Designing a nanobody against an archaeal DUF4258 domain-containing protein

Target sequence: MEYILTRHAQERLDKCGLTIDQVILTIKKGAKIKQTDGFIAVHTYIRVAYVIREERCIIKTVMIQD

Starting nanobody sequence: QVQLQESGGGLVQPGGSLRLSCAASGDIRSILVSGWYRQSPGKQRELVATINREGDLIHVYSVKGRFTISRENAKNAWYLQMNSLKPEDTGVYYCHARLSPNLESWGQGTQVTVSS

Folding the sequences together gives this model.
């Protein structure tokens, strides 16, 4: 799978102290919540907002759940 | 322990291409994620691209369609093919390996300069 990391998501990932592996794992294994445009994947304490476009996964943002 | 060595940097005109190579040695079977970062003048080091064991690719949006990460397992190496280079791509490029959530290794960096 090819993933595209937006500038916003990159900044959020760094600020939250998350690794790329944790983000990809969340998308692959997490529960999916459908949004108007894309999905939120939830796995453990991590949430990832993403959308599929042209067979690419665009990572819109990352969040820590609390 | 993993040691990383970059090569392939240099001076190139806008629109040109370069191919960066990263050679890994040591405990290479422990590498979970292979990648490239860059540091432009006056900016923090930023991610460019990664490839994991499953072959999943991440590229940052600013290099989408221009840069491609690839891996050659037989040579314990990964590459960054950089096409359609822009002055904004100027910086020091570092290869990077993640072995665990708290353990990573960096190369020493190779300079890429895109200028007339």
């Amino acid at each position: 799978m090819e993933y595209i990391l937006t500038r916003h998501a990159q900044e959020r990932l760094d600020k939250c102290g998350l690794t790329i592996d944790q983000v990809i794992l969340t998308i692959k294994k997490g529960a999916k919540i459908k949004q108007t445009d894309g999905f939120i994947a939830v796995h453990t304490y991590i949430r990832v907002a993403y959308v599929i476009r042209e067979e690419r996964c665009i990572i819109k943002t990352v969040m820590i759940q609390d | 322990q993993v040691q990383l060595q970059e090569s392939g940097g240099g001076l190139v005109q806008p629109g040109g291409s370069l191919r960066l190579s990263c050679a890994a040695s040591g405990d290479i079977r422990s590498i979970l994620v292979s990648g490239w970062y860059r540091q432009s003048p006056g900016k923090q080091r930023e991610l460019v691209a990664t490839i994991n064991r499953e072959g999943d690719l991440i590229h940052v949006y600013s290099v989408k369609g221009r840069f491609t990460i690839s891996r050659e397992n037989a040579k314990n190496a990964w590459y960054l093919q950089m096409n359609s280079l822009k002055p904004e791509d100027t910086g020091v490029y570092y290869c990077h390996a993640r072995l665990s959530p708290n353990l990573e290794s960096w190369g020493q960096g190779t300079q890429v300069t895109v200028s007339s």

The starting design lies along the target's N-terminal strand, with binder L57, H59 and Y61 forming backbone hydrogen bonds to target M1, Y3 and L5. Binder I58 rests against target Y3 and the helix residues I20 and I24, while binder D56 pairs with target K28. Numbering runs sequentially along each chain, not by an antibody scheme.

All structures and binding outcomes here are computed, not measured. Each round makes one or more swaps in the reference, the best design so far.

1. Can I order I58P without worrying about losing binding? Prediction: No, binding likely drops sharply. In the binder's CDR2, I58 nestles against target Y3, I20 and I24. With proline, no reliable complex emerges. Its ring probably distorts the binder strand and fills this hydrophobic patch poorly.

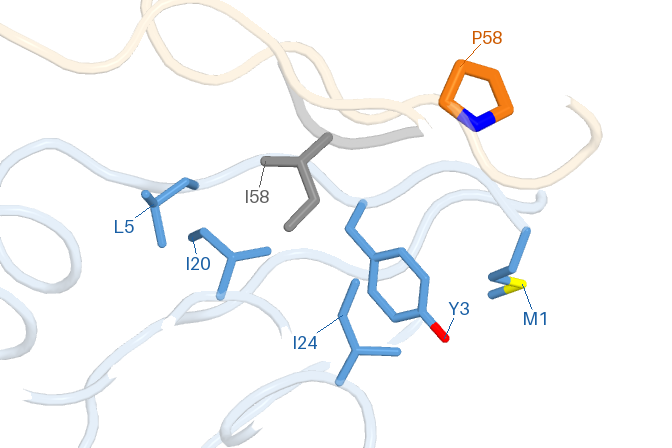
I58P laid onto the earlier design's pose near target Y3, I20 and I24, with the old side chain gray, the new one orange and target residues blue. Each close-up shows one of several predicted models, with close polar atoms joined by dashes; the description keeps to bonds found in a majority of the models.

2. What is the expected effect of D56V+H59W on binding? Prediction: Expected to diminish binding greatly. Binder D56 hydrogen-bonds to target M1's backbone and forms a salt bridge with target K28, while binder H59 hydrogen-bonds to target E2. Valine cannot replace those polar links, and tryptophan adds bulk. The variant's placement is uncertain, and either swap could be responsible.

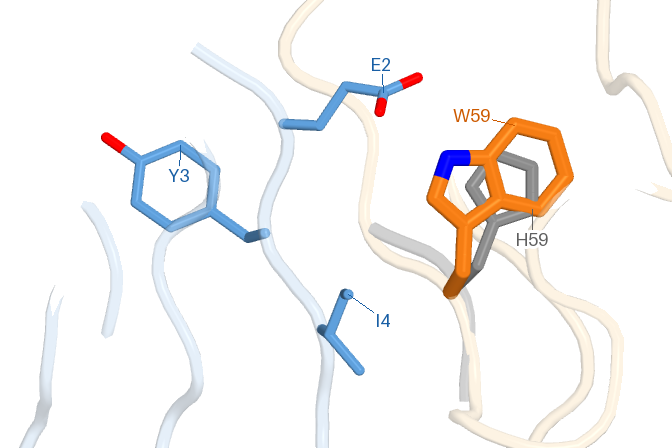
H59W beside target E2, Y3 and I4.

3. Is the L57Y+H59R variant the better binder here? Prediction: No, much worse. Both CDR2 positions keep their backbone bonds. Binder Y57 adds a hydrogen bond to target E2, and binder R59 forms a salt bridge with it. However, R59 also approaches target R56, so repulsion between positive charges may outweigh the gains.

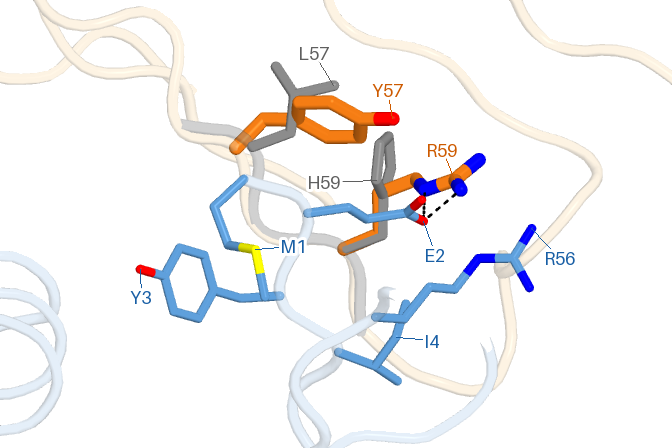
L57Y+H59R near target M1, E2 and R56.

4. Does E54D+L57R make the binder–target association less stable? Prediction: No, it becomes more stable. In CDR2, binder E54 only grazes target K28, whereas the shorter D54 forms a salt bridge. Binder R57 keeps leucine's backbone bonds and adds a salt bridge to target E2. Together these plausibly outweigh losing binder H59's bond to E2 and binder L47's contact with target I20. Both swaps enter the reference.

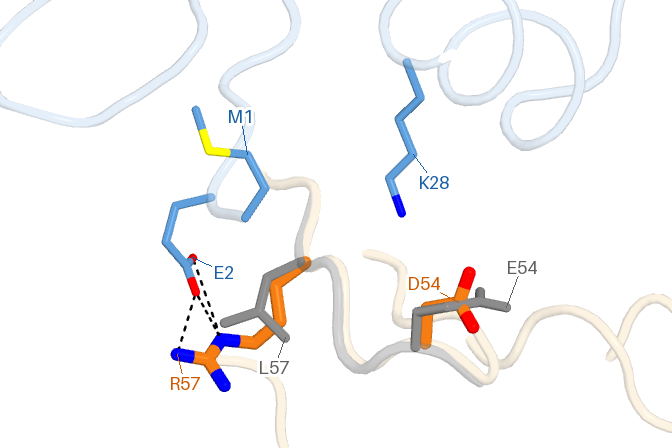
E54D+L57R with target M1, E2 and K28.

5. Can I order I58F+R98Y without risking binding? Prediction: No, binding likely falls steeply. Binder I58 sits in the hydrophobic patch, and R98, in CDR3, leans on target T19. The variant has no dependable binding geometry. Phenylalanine may crowd the patch, though the two effects cannot be separated.

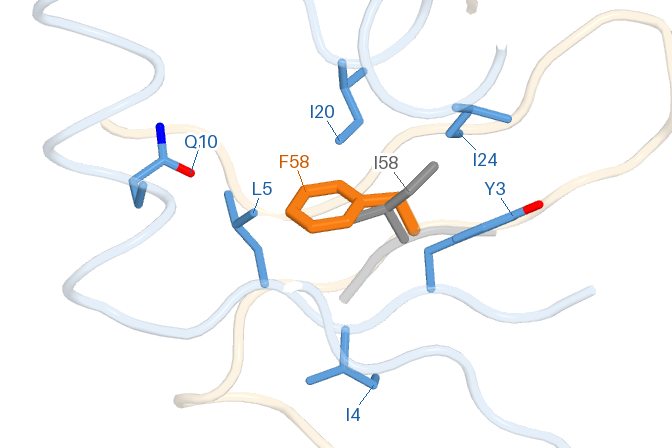
I58F among target Y3, L5, I20 and I24.

6. How is D54S+D56L expected to affect binding? Prediction: Expected to weaken it severely. Both binder aspartates form salt bridges with target K28, and neither replacement is charged. No trustworthy pose remains, plausibly because the lysine loses both partners at once.

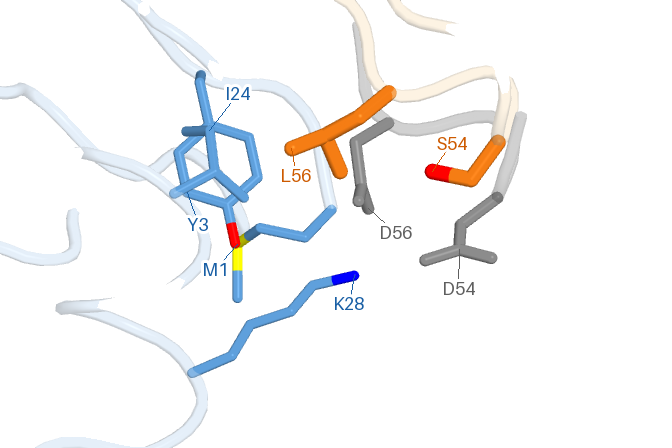
D54S+D56L near target Y3, I24 and K28.

7. Does D56F+R57W make a better binder? Prediction: No, a far worse one. Binder D56 and R57 pair with target K28 and E2, respectively. Aromatic rings can form neither salt bridge, which may explain why the complex cannot be modelled with confidence.

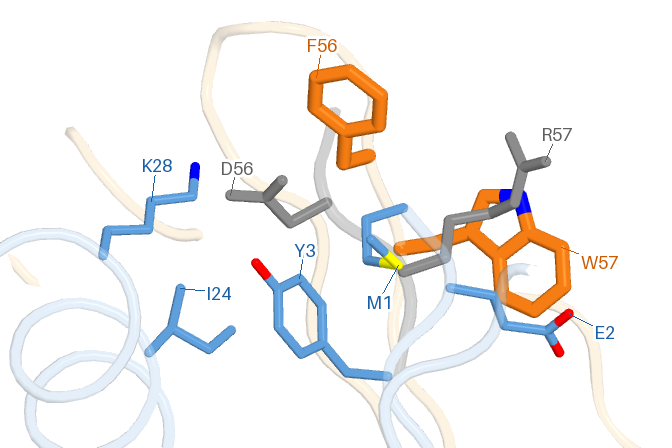
D56F+R57W near target M1, E2, Y3 and K28.

8. Does I58Y destabilize the association? Prediction: Yes, greatly. Tyrosine puts a rigid ring and a polar hydroxyl where binder I58 meets target Y3, I20 and I24. The resulting pose is unreliable, but this lone swap suggests that the patch accommodates such a ring badly.

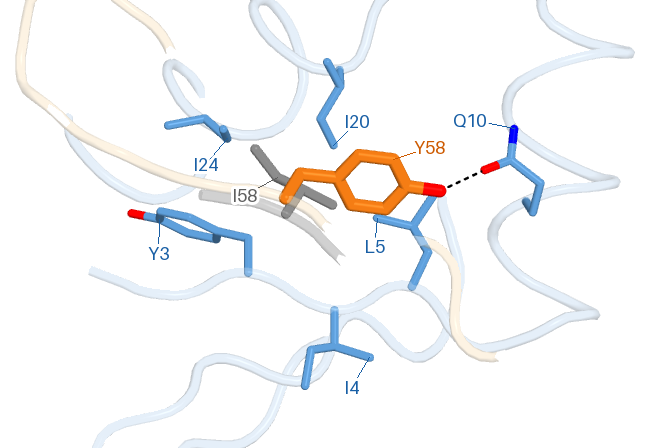
I58Y among target Y3, L5, I20 and I24.

9. Is R57Y safe to order if I want to keep binding? Prediction: No, binding likely drops. Binder Y57 retains the backbone bonds and lies against target M1 and E2, but gives up the salt bridge to E2. Binder H59 regains its bond to E2, while binder D54 loses its bridge to target K28. Charge pairing seems to be worth more here than aromatic contact.

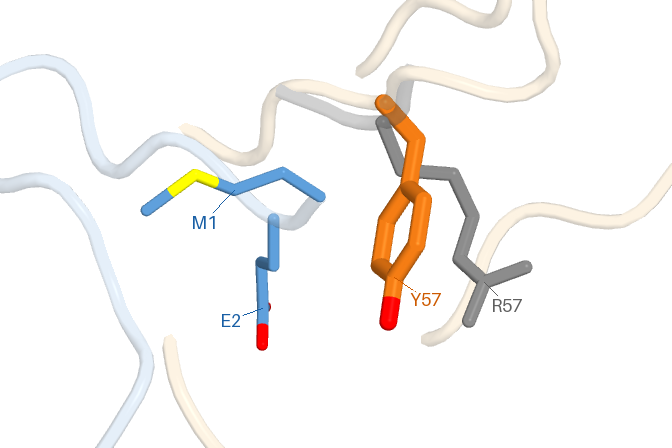
R57Y beside target M1 and E2.

10. In short, what should D56G+R57K do to binding? Prediction: Expected to reduce it sharply. Lysine preserves binder R57's positive charge, but glycine removes the side chain through which binder D56 engages target M1, Y3 and K28 and makes the backbone more flexible. No convincing arrangement emerges, and both swaps may contribute.

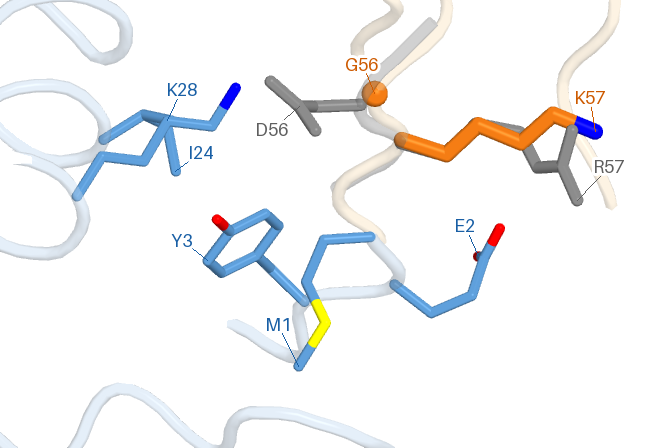
D56G+R57K laid onto the earlier design's pose near target M1, E2, Y3 and K28.

11. Is I58W+H59L the better binder? Prediction: No, far worse. Binder W58 keeps isoleucine's partners and also reaches target L5, L13, V23 and I59. Binder L59 retains the backbone bonds and touches target E2 and I4. Yet binder D54 loses its bridge to target K28. The broader contact does not explain the decline, though the large ring may strain the fit.

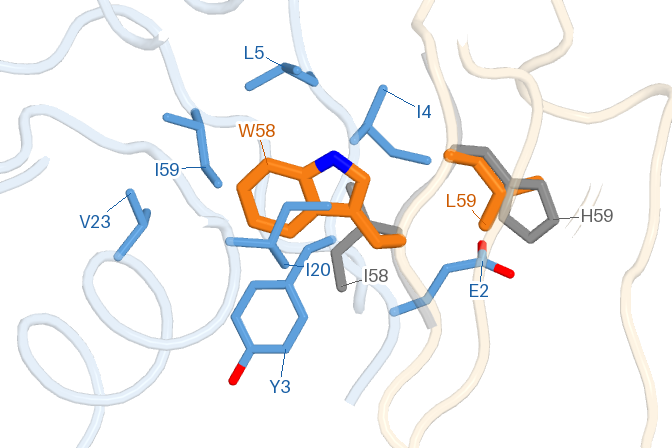
I58W+H59L among target Y3, I4, L5, I20 and V23.

12. Does V33K+I58L make the association less stable? Prediction: No, stability improves. In CDR1, binder V33 touches target I20 and D21, while K33 gives up I20 and forms a salt bridge with D21. Binder L58 keeps target Y3 and I20 and trades I24 for L5, staying hydrophobic without adding bulk. Binder Y61 also gains contact with target T6. Either swap could drive the gain, and both join the reference.

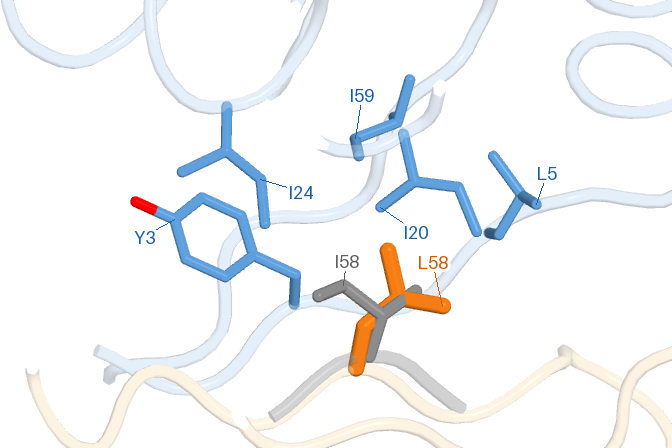
I58L among target Y3, L5, I20 and I24.

13. Can I order D56Y without worrying about binding? Prediction: No, binding likely drops a long way. Binder Y56 touches target Y3 and hydrogen-bonds to target K28, but loses aspartate's salt bridge and its bond to target M1. Binder D54's bridge to K28 and binder R57's backbone bond to M1 also disappear, suggesting that D56 helps position its neighbors.

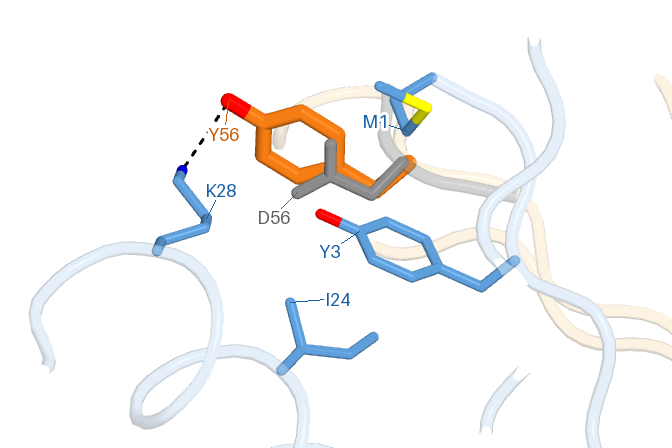
D56Y near target M1, Y3 and K28.

14. What effect on binding is expected from T50R? Prediction: Expected to diminish binding. In CDR2, binder T50 only brushes target I20. Arginine rests against it and forms a salt bridge with target D21, but binder D54 loses its bridge to target K28. Since binder K33 already pairs with D21 in the reference, a second positive charge may offer little in return.

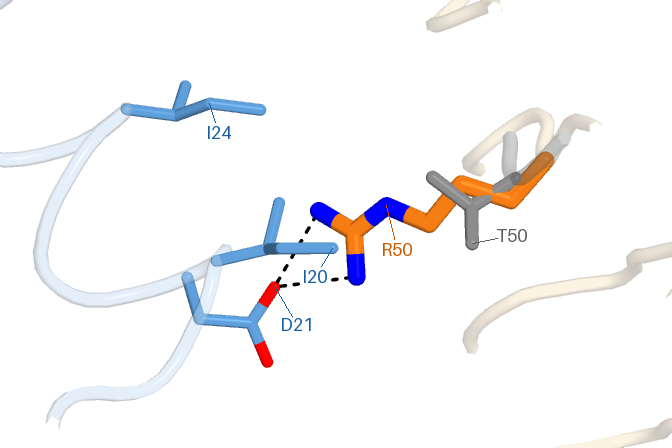
T50R beside target I20, D21 and I24.

15. Does D56L give the better binder? Prediction: No, a worse one. Binder L56 settles against target Y3 and I24, but both salt bridges to target K28 vanish, as do the bonds from binder positions 56 and 57 to target M1. Hydrophobic contact may soften the loss, which is smaller than with tyrosine.

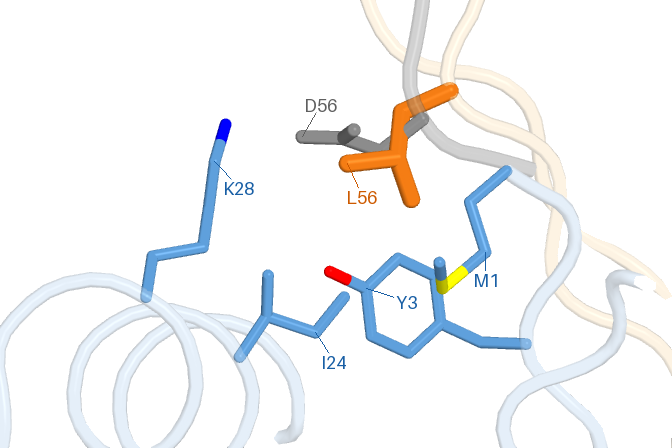
D56L near target Y3, I24 and K28.

16. Does D54R+R57K leave the association less stable? Prediction: Yes, stability falls. Binder R54 puts a positive charge beside target K28, where aspartate had attracted it. Binder K57 keeps the backbone bonds but makes no salt bridge to target E2, and binder D56 loses its bond to target M1. Both charge pairs are lost, so neither swap can be singled out.

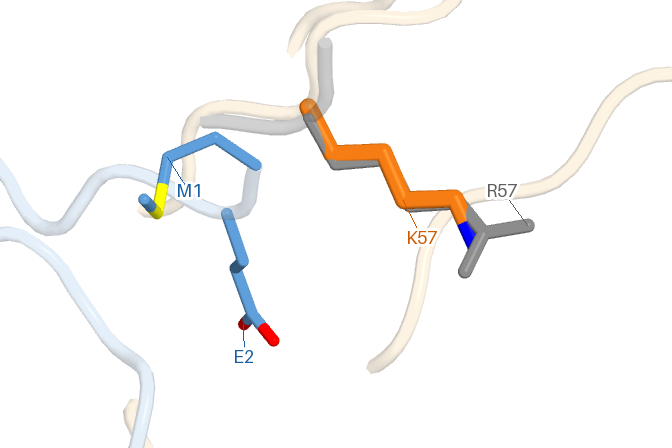
R57K beside target M1 and E2.

17. Can I order D56S and count on keeping binding? Prediction: No, binding likely drops heavily. Binder S56 hydrogen-bonds to target K28, but lacks aspartate's salt bridge, its bond to target M1 and its contact with target Y3. A small, neutral polar group appears to be insufficient here.

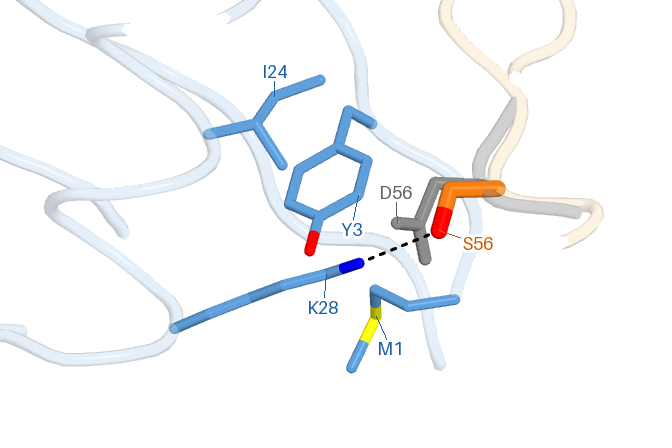
D56S near target M1, Y3 and K28.

18. Briefly, what is the expected effect of D56W+R57D? Prediction: Expected to weaken binding greatly. Tryptophan removes binder D56's charge beside target K28, and binder D57 would face the similarly negative target E2. The model finds no credible placement, consistent with disrupting both charge pairs.

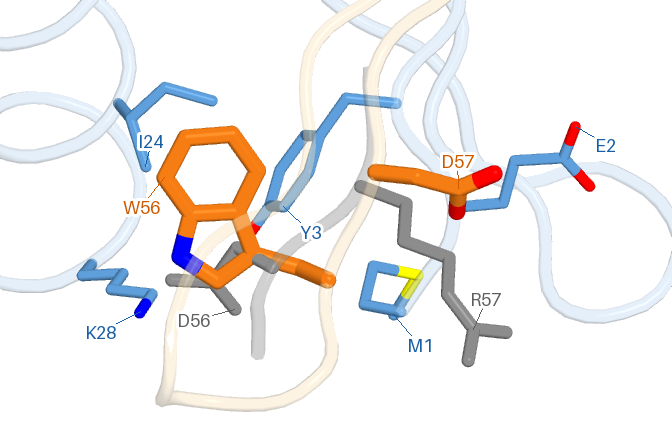
D56W+R57D near target M1, E2, Y3 and K28.

19. Is the K33T variant the better binder here? Prediction: Yes, it is better. Binder T33 replaces lysine's salt bridge to target D21 with a hydrogen bond. Binder R98 regains contact with target T19, while binder Y61 leaves target T6. A short polar side chain may fit against the helix more comfortably than a long, flexible one. The swap enters the reference.

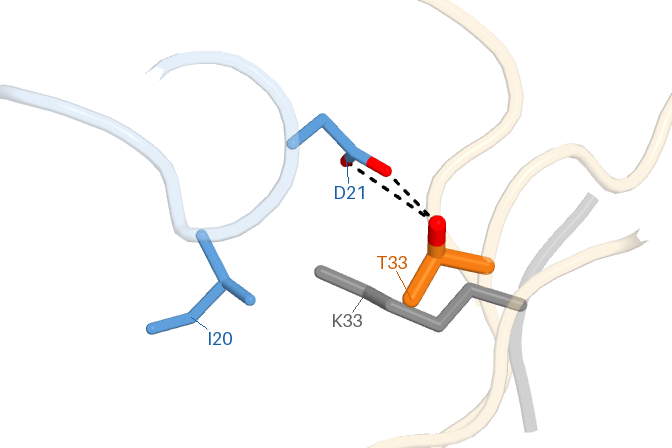
K33T beside target I20 and D21.

The best design overall carries V33T+E54D+L57R+I58L relative to the start. It is predicted to bind far better, and its interface is modelled with confidence.

Final nanobody sequence: QVQLQESGGGLVQPGGSLRLSCAASGDIRSILTSGWYRQSPGKQRELVATINRDGDRLHVYSVKGRFTISRENAKNAWYLQMNSLKPEDTGVYYCHARLSPNLESWGQGTQVTVSS

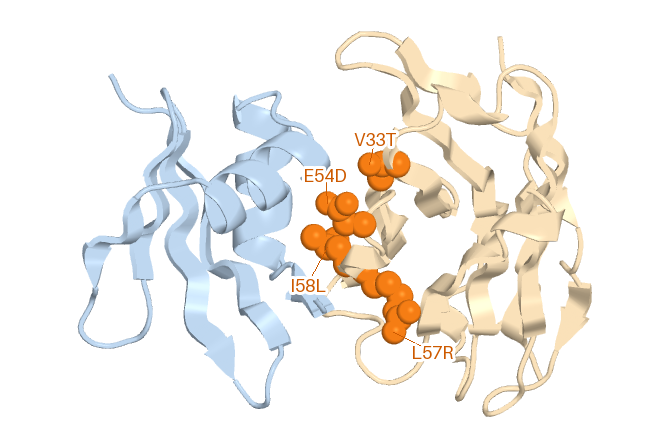
The whole final complex, with the target pale blue, the binder pale orange and side chains that differ from the start shown as orange spheres.

The predictions favor a binder that pairs its backbone with target M1, Y3 and L5 through positions 57, 59 and 61. Around that strand, they favor aspartates at binder 54 and 56 facing target K28, and arginine at binder 57 facing target E2. Binder D56, which also bonds to target M1, looks especially important, since every variant replacing it fares worse.

At binder 58, the preference is for a medium-sized aliphatic side chain, leucine or isoleucine, against target Y3 and I20. At binder 33, it is for a short hydrogen-bonding side chain, threonine, facing target D21. Histidine stays at binder 59, although its alternatives appear only in paired swaps.

The predictions argue against proline or aromatic rings at binder 58, arginine at binder 50, and probably positive charges beside target K28 or R56. Extra contacts are a poor guide on their own: several variants gain them, lose the salt bridge between binder D54 and target K28, and are predicted to bind more weakly.